The target is a bacterial DUF1643 domain-containing protein.

Target sequence: MFGWNRRSKMHYTSQNAQFSSCGRYRYNLERSWKEGKGRVLFIALNPSTADDQTDDPTTRRCVSFAHTWGYQKMEIVNLFAYRATYFNDLKNVAHPIGYYNDGWIAAGYDNADLVIACWGSHGNYLQRGDAIRNRFKTLHCINCNKTQQPSHPLYQKGDLKPLPMLEITKGQIWEEHGFR

Starting nanobody, numbered sequentially along the chain like the target: QVQLVESGGGSVQAGGSLRLSCAASGNISSLNMMGWFRQGPGKEREGVASIYLSYDFPYYTDSVKGRFTISQDNAKNTIYLQMNSLKPEDTAMYFCAGTNGVTTKPLEVSNYDYWGRGTQVTVSS

A model of the two together, with the target as the first chain:
């Protein structure tokens, strides 16, 4: 029961989300609050139900991490901009990435002070996780799972620090980050 | 609150080596990242190497990869920069910097809050 969280009651100073005109794609979601400084970008798998006015459990968890780390703003972008609650629904879509999505990811990366990959094991679908890791030299995560993918925020203890990710060169394993 | 003191600068011929040190003192329990920055004549200050202290994880600008090594001694609250195969282009004032935050842009000047006064490195051809 991860949705029971007092941090979902934060008083946002700004909340926005950008959707395609047809409403099937969410290209970003932003939240800001009074405390802290700087901006965190989370790169997740795909959006579900959150919009400019409503948080879902993933959004609340990302806000909690960003706030705990001392940041004032957070943005969520996704490997796939198509809105779906279940991964199998995403696999039935002809254009799950979204035409403008890579541009939103790049802009978010450029504007952020900290970038957290958190797309989970399904990030290997259409090699999207690898594409992002190859394009952006420096990334962090909350944790890495056994499939060498950055873990989804919902399954992580709230006191974790950002973990650096190695650049992908070939055959990369996450233990090189975690042994120190 | 945080004081950073660099040492180890000097003059050396191209191909030579130098080792810089930066000792941190004061209210340092919240430091998360430290790094080395440099400013050459007529140039803007640029990142050289930095380290995420709790994971002992280094970052380097491309021009120094394979030649420079950043390291730390936690017991002494000190970071080092081992500079090998020095080139005249490495001539600069080298600054130690620190921050209480964690950043994915560890070589950008704007992400660091605390700064040392610098130590000069001169590499002659």
């Amino acid at each position: 029961m991860f949705g029971w969280n007092r941090r979902s009651k934060m008083h946002y100073t700004s909340q926005n989300a950008q959707f395609s005109s047809c409403g099937r794609y969410r290209y970003n979601l932003e939240r800001s609050w009074k405390e802290g400084k700087g901006r965190v970008l989370f790169i997740a798998l795909n959006p579900s139900t959150a919009d400019d006015q409503t948080d879902d459990p993933t959004t609340r968890r990302c806000v909690s991490f960003a706030h705990t780390w001392g940041y004032q703003k957070m943005e969520i972008v996704n490997l796939f901009a198509y809105r779906a609650t279940y991964f199998n629904d995403l696999k039935n879509v002809a254009h799950p990435i979204g035409y403008y999505n890579d541009g939103w990811i790049a802009a978010g990366y450029d504007n952020a002070d900290l970038v957290i990959a958190c797309w989970g094991s399904h990030g290997n679908y259409l090699q999207r996780g690898d594409a992002i890791r190859n394009r952006f030299k420096t990334l962090h995560c909350i944790n890495c799972n056994k499939t060498q993918q950055p873990s989804h925020p919902l399954y992580q203890k709230g006191d974790l620090k950002p973990l650096p990710m190695l650049e992908i060169t070939k055959g990369q394993i996450w233990e090189e980050h975690g042994f120190r | 609150q945080v004081q950073l003191v660099e040492s180890g600068g000097g003059s050396v011929q191209a191909g030579g080596s130098l080792r810089l040190s930066c000792a941190a003192s004061g209210n340092i329990s919240s430091l998360n990242m430290m790094g080395w920055f440099r400013q050459g004549p007529g140039k803007e200050r640029e990142g050289v190497a930095s380290i995420y202290l709790s994971y002992d994880f280094p970052y380097y600008t491309d021009s120094v990869k394979g030649r420079f090594t950043i390291s730390q001694d936690n017991a002494k609250n000190t970071i080092y920069l081992q500079m090998n195969s020095l080139k005249p282009e490495d001539t600069a004032m080298y600054f130690c910097a620190g921050t209480n935050g964690v950043t994915t842009k560890p070589l950008e000047v704007s992400n660091y809050d605390y700064w040392g006064r610098g130590t000069q490195v001169t590499v002659s051809s």

None of these binders was made or assayed, and all structures and effects on binding are predictions.

The first step, Y55→F/Y59→S in the nanobody's CDR2, gave a far poorer predicted binder. Y55 had rested against the target's L163 and P164, while Y59 had touched T138 and hydrogen-bonded to H140. The variant could not be placed reliably. Serine's shorter reach may have mattered, but neither replacement was tried alone.

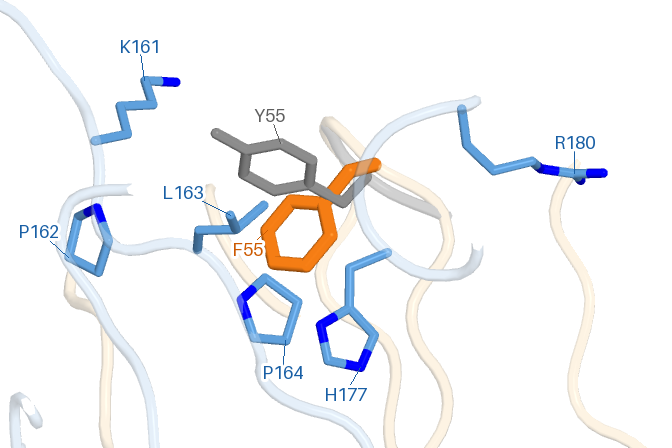
Y55→F overlaid on the earlier pose near target P162, L163 and P164, with the old side chain gray, the new one orange and the target blue. Throughout, dashed lines are the polar contacts of just the one model drawn; some don't hold up in repeat predictions, and the text doesn't count them.

P106→E, in CDR3, was expected to hurt greatly. The proline had only grazed the target's T138, yet without it no dependable pose emerged. Proline restricts the backbone, so it may have been holding the loop in shape.

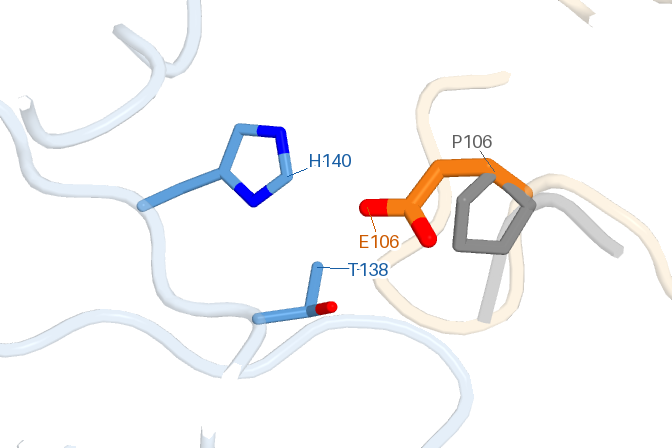
P106→E near target T138 and H140.

With F57→Y/N111→R, the nanobody was superior by the score. In CDR2, Y57 kept the phenylalanine's contact with target P164 but not with L166. In CDR3, N111 had hardly reached the target's D113, whereas the longer, positive arginine lay against it and formed a salt bridge. That was a plausible source of the gain, though not an isolated one. Both replacements entered the working design.

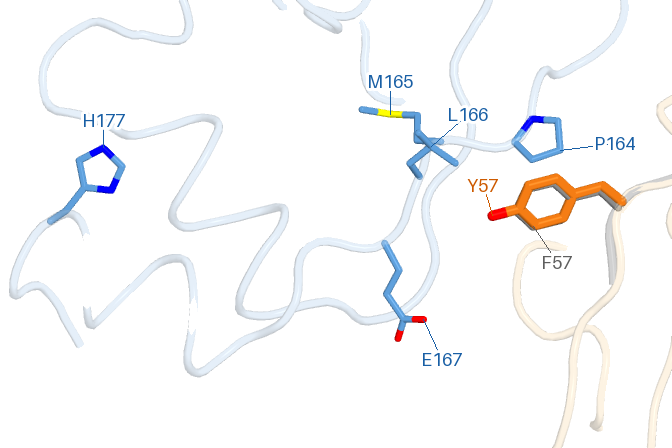
F57→Y beside target P164, L166 and H177.

Next came G101→L in CDR3, which produced a better predicted binder. Glycine, having no side chain, had only brushed the target's Y71. Leucine packed against K37, G70 and Y71, probably covering nonpolar surface that had been left bare. It was carried forward.

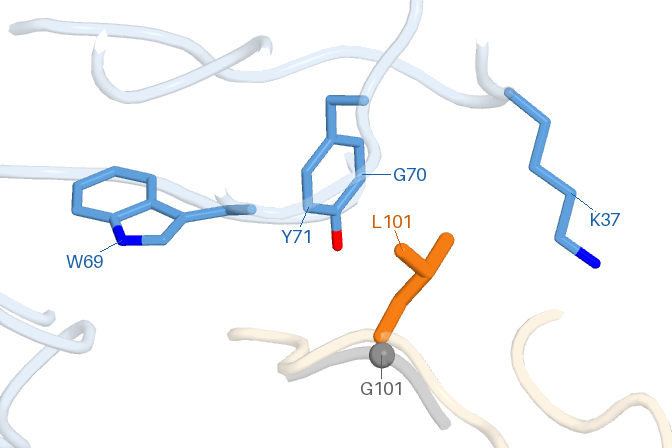
G101→L with target K37, G70 and Y71.

Y57→W/K105→V was expected to be a weaker binder than the working design. Tryptophan spread over the target's P164, M165 and L166, where tyrosine had met P164 and H177. In CDR3, K105 had leaned on target Y109 and hydrogen-bonded to the backbone of Y109, D110 and A112. Valine's side chain cannot donate such bonds and scarcely met the target, which made it the likelier cause.

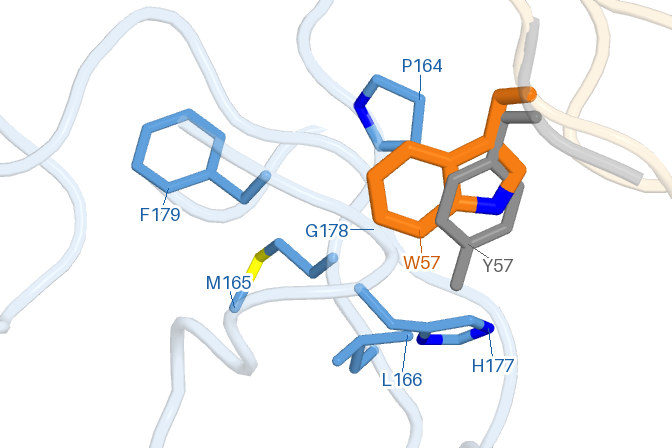
Y57→W beside target P164, M165, L166 and H177.

The CDR2 pair S54→F/Y55→W left the score about level. F54 settled against the target's K161, which serine had barely reached. W55 stayed on L163 and P164 and gained a hydrogen bond to the backbone of P162, but lost tyrosine's contact with F179. The larger rings were tolerated and were not kept.

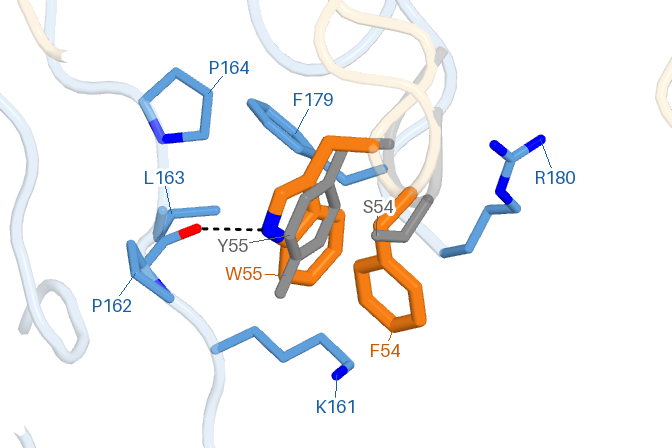
S54→F/Y55→W near target K161, P162, L163, P164 and F179.

Y57→G/R111→Y proved far inferior by the score. Glycine gave up the ring's contacts with target P164 and H177, and Y111 offered the target's D113 a hydrogen bond in place of a salt bridge. Elsewhere, binder N32 gained a bond to target K161, but T104 lost its bond to H140 and K105 came away from Y109. The disturbance thus seemed to spread beyond the replaced residues.

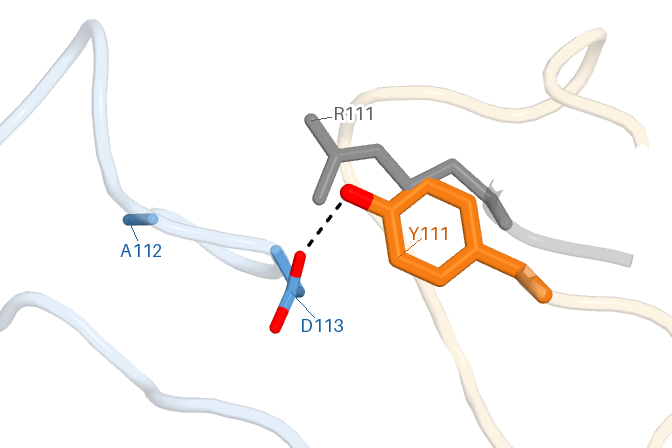
R111→Y next to target A112 and D113.

A much weaker binder was expected from P58→S/V102→M. In CDR2, P58 had just skimmed the target's H177, and serine made no lasting contact. In CDR3, M102 retained valine's backbone hydrogen bond to target Y71 and its packing on P162. These contacts did not explain the loss, though a change in loop shape might.

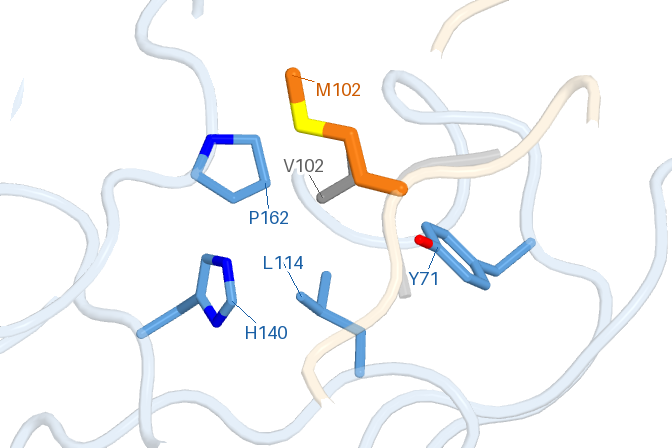
V102→M among target Y71, L114, H140 and P162.

The step L101→D/V102→L yielded a far poorer predicted binder, with no trustworthy pose. The two residues had held CDR3 against the target's K37, G70, Y71 and P162. Aspartate removed a nonpolar side chain and leucine may have crowded the neighboring site, but their effects could not be separated.

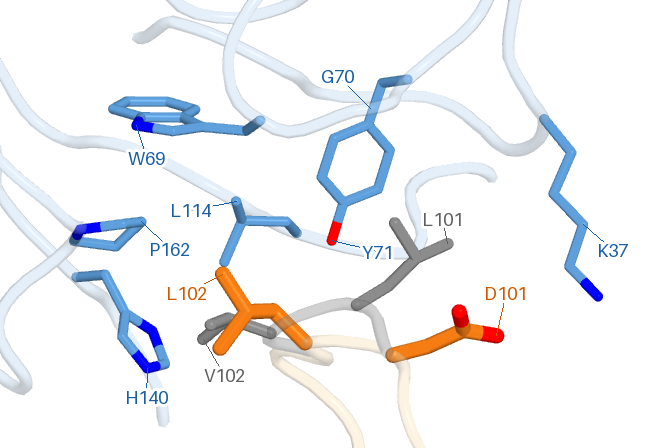
L101→D/V102→L near target K37, G70, Y71 and P162.

On its own, T104→D in CDR3 was expected to hurt badly. Threonine had packed among the target's Y109, L114, V115 and T138, hydrogen-bonding to H140 and to the backbone of D113 and V115. Aspartate kept all of this except the Y109 contact, although binder K105 also lost its hold on Y109. The probable cost was burying a negative charge, which gives up favorable interactions with water.

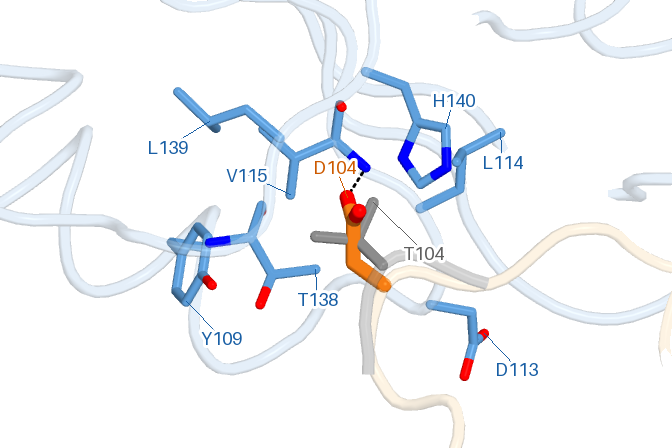
T104→D among target Y109, L114, V115, T138 and H140.

T104→S made little difference to predicted binding. Serine preserved the same hydrogen bonds and also lost the contact with target Y109, while binder Y52 and V102 picked up packing on H140. Set beside the aspartate result, this suggested that the site favored a small, neutral hydroxyl and could spare the methyl group. Threonine stayed.

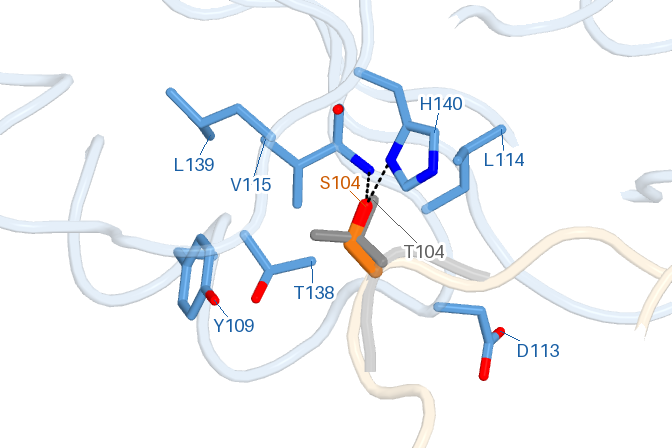
T104→S among target Y109, L114, V115, T138 and H140.

The variant carrying Y52→M/D113→E was inferior by the score. In CDR2, methionine still touched target P164 but lost tyrosine's packing on P162 and its hydrogen bond to that residue's backbone. The binder's E113, in CDR3, maintained the salt bridge with target K37. The visible losses were at position 52, although the longer acid may have contributed.

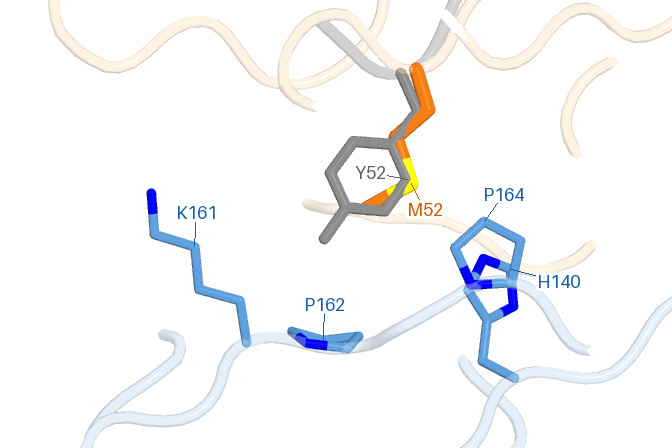
Y52→M near target H140, P162 and P164.

Y52→R/Y57→S was expected to bind far more weakly. Arginine kept the hydrogen bond to the target's P162 backbone but none of tyrosine's packing, and S57 only grazed P164. Binder T104 also lost its bond to H140. Removing both rings probably left the target's proline-rich stretch poorly covered.

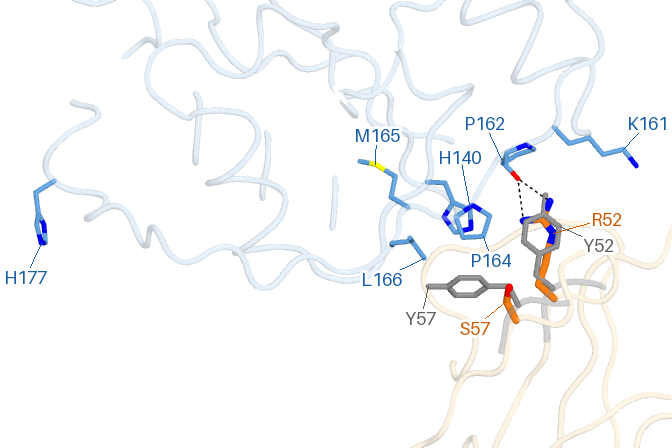
Y52→R/Y57→S around target H140, P162, P164 and H177.

After D56→N in CDR2, the score was essentially unchanged. Neither side chain made a persistent contact with the target, so the charge there appeared to matter little. The working design kept aspartate.

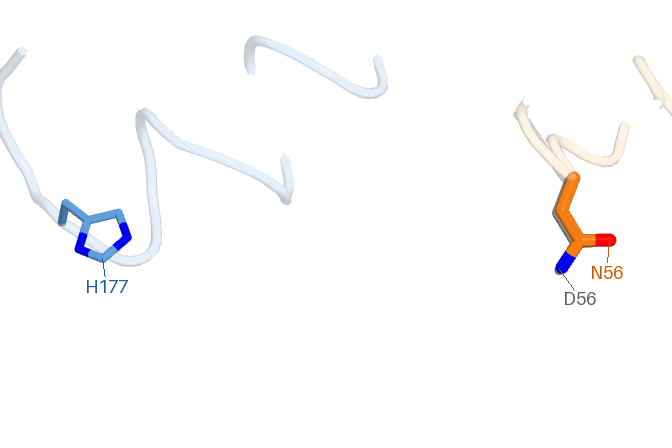
D56→N with target H177.

The reversal Y57→F/R111→N gave a comparable predicted binder. F57 lay on target P164 and L166, the salt bridge to the target's D113 disappeared, and binder K105 lost contact with Y109, while N32 gained a bond to K161. With L101 present, the pair adopted earlier thus showed no clear advantage, and the salt bridge looked dispensable. Y57 and R111 nevertheless remained.

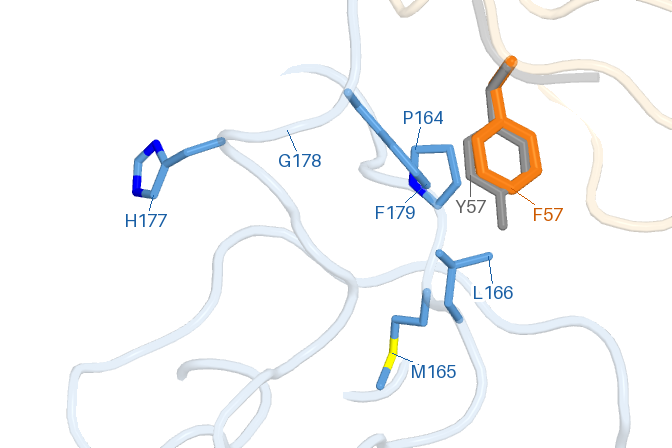
Y57→F beside target P164, L166 and H177.

By the score, S54→Y/V102→D was far inferior. Y54 packed on the target's K161, much as phenylalanine had in a tolerated variant. D102 kept the backbone bond to Y71 but put a charge against the nonpolar L114 and P162. That mismatch was the more likely cause, though it was not tried alone.

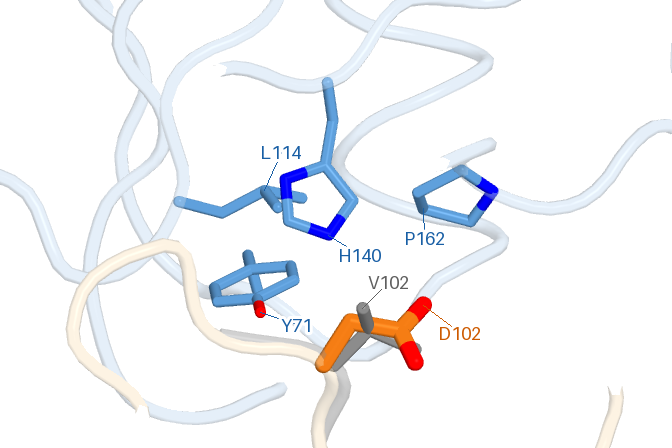
V102→D among target Y71, L114, H140 and P162.

Y52→E/K105→R was expected to help. Glutamate gave up tyrosine's contacts with target P162, stayed on P164 and formed a hydrogen bond to H140. R105 still packed on Y109 and bonded to the backbone of Y109 and A112, though no longer D110. Binder N32 and Y55 gained hydrogen bonds to K161, while T104 lost contact with Y109. The benefit may have come from this wider rearrangement and could not be assigned to either replacement. Both were kept.

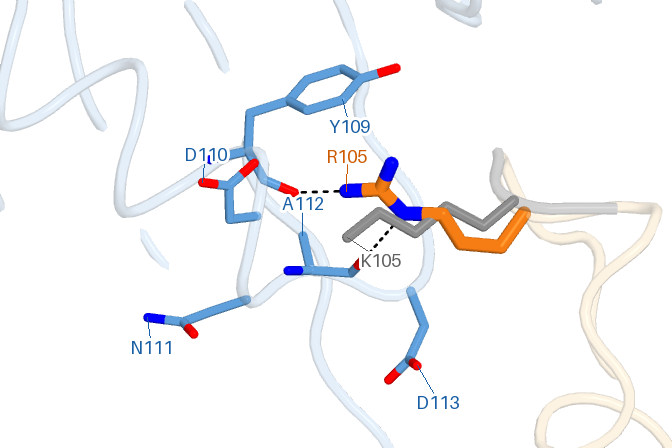
K105→R beside target Y109, D110 and A112.

That design, carrying Y52→E/F57→Y/G101→L/K105→R/N111→R, was the best overall. It was a far better predicted binder than the starting nanobody, and its interface was modelled with confidence.

Final sequence: QVQLVESGGGSVQAGGSLRLSCAASGNISSLNMMGWFRQGPGKEREGVASIELSYDYPYYTDSVKGRFTISQDNAKNTIYLQMNSLKPEDTAMYFCAGTNLVTTRPLEVSRYDYWGRGTQVTVSS

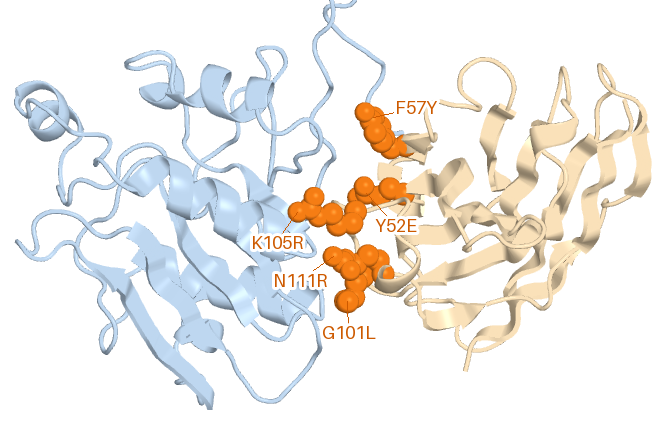
The final complex, with the target pale blue, the binder pale orange and the side chains that differ from the start as orange spheres.

Taken together, the predictions favored an interface centered on CDR3. They preferred leucine at binder position 101, against target K37, G70 and Y71, and this was the only gain traced to a single replacement. They favored valine at 102, where every alternative fared badly, though always in a pair. Position 104 called for threonine or serine, beside target V115 and H140, and 105 for a long, positive hydrogen-bond donor reaching the backbone around target Y109 to A112. Proline was favored at 106. An acid at binder 113 paired with target K37, while arginine at 111 appeared optional.

In CDR2, the predictions favored aromatic rings at 55 and 57 over the target's L163 and P164, along with hydrogen-bonding partners for H140, supplied by Y59 and, alongside R105, by E52. Positions 54 and 56 looked more forgiving. The changes to avoid were aspartate at 104 and glutamate at 106 and, on the weaker evidence of paired replacements, acids at 101 or 102, very small residues at 57 or 59, loss of P58 and a short nonpolar side chain at 105.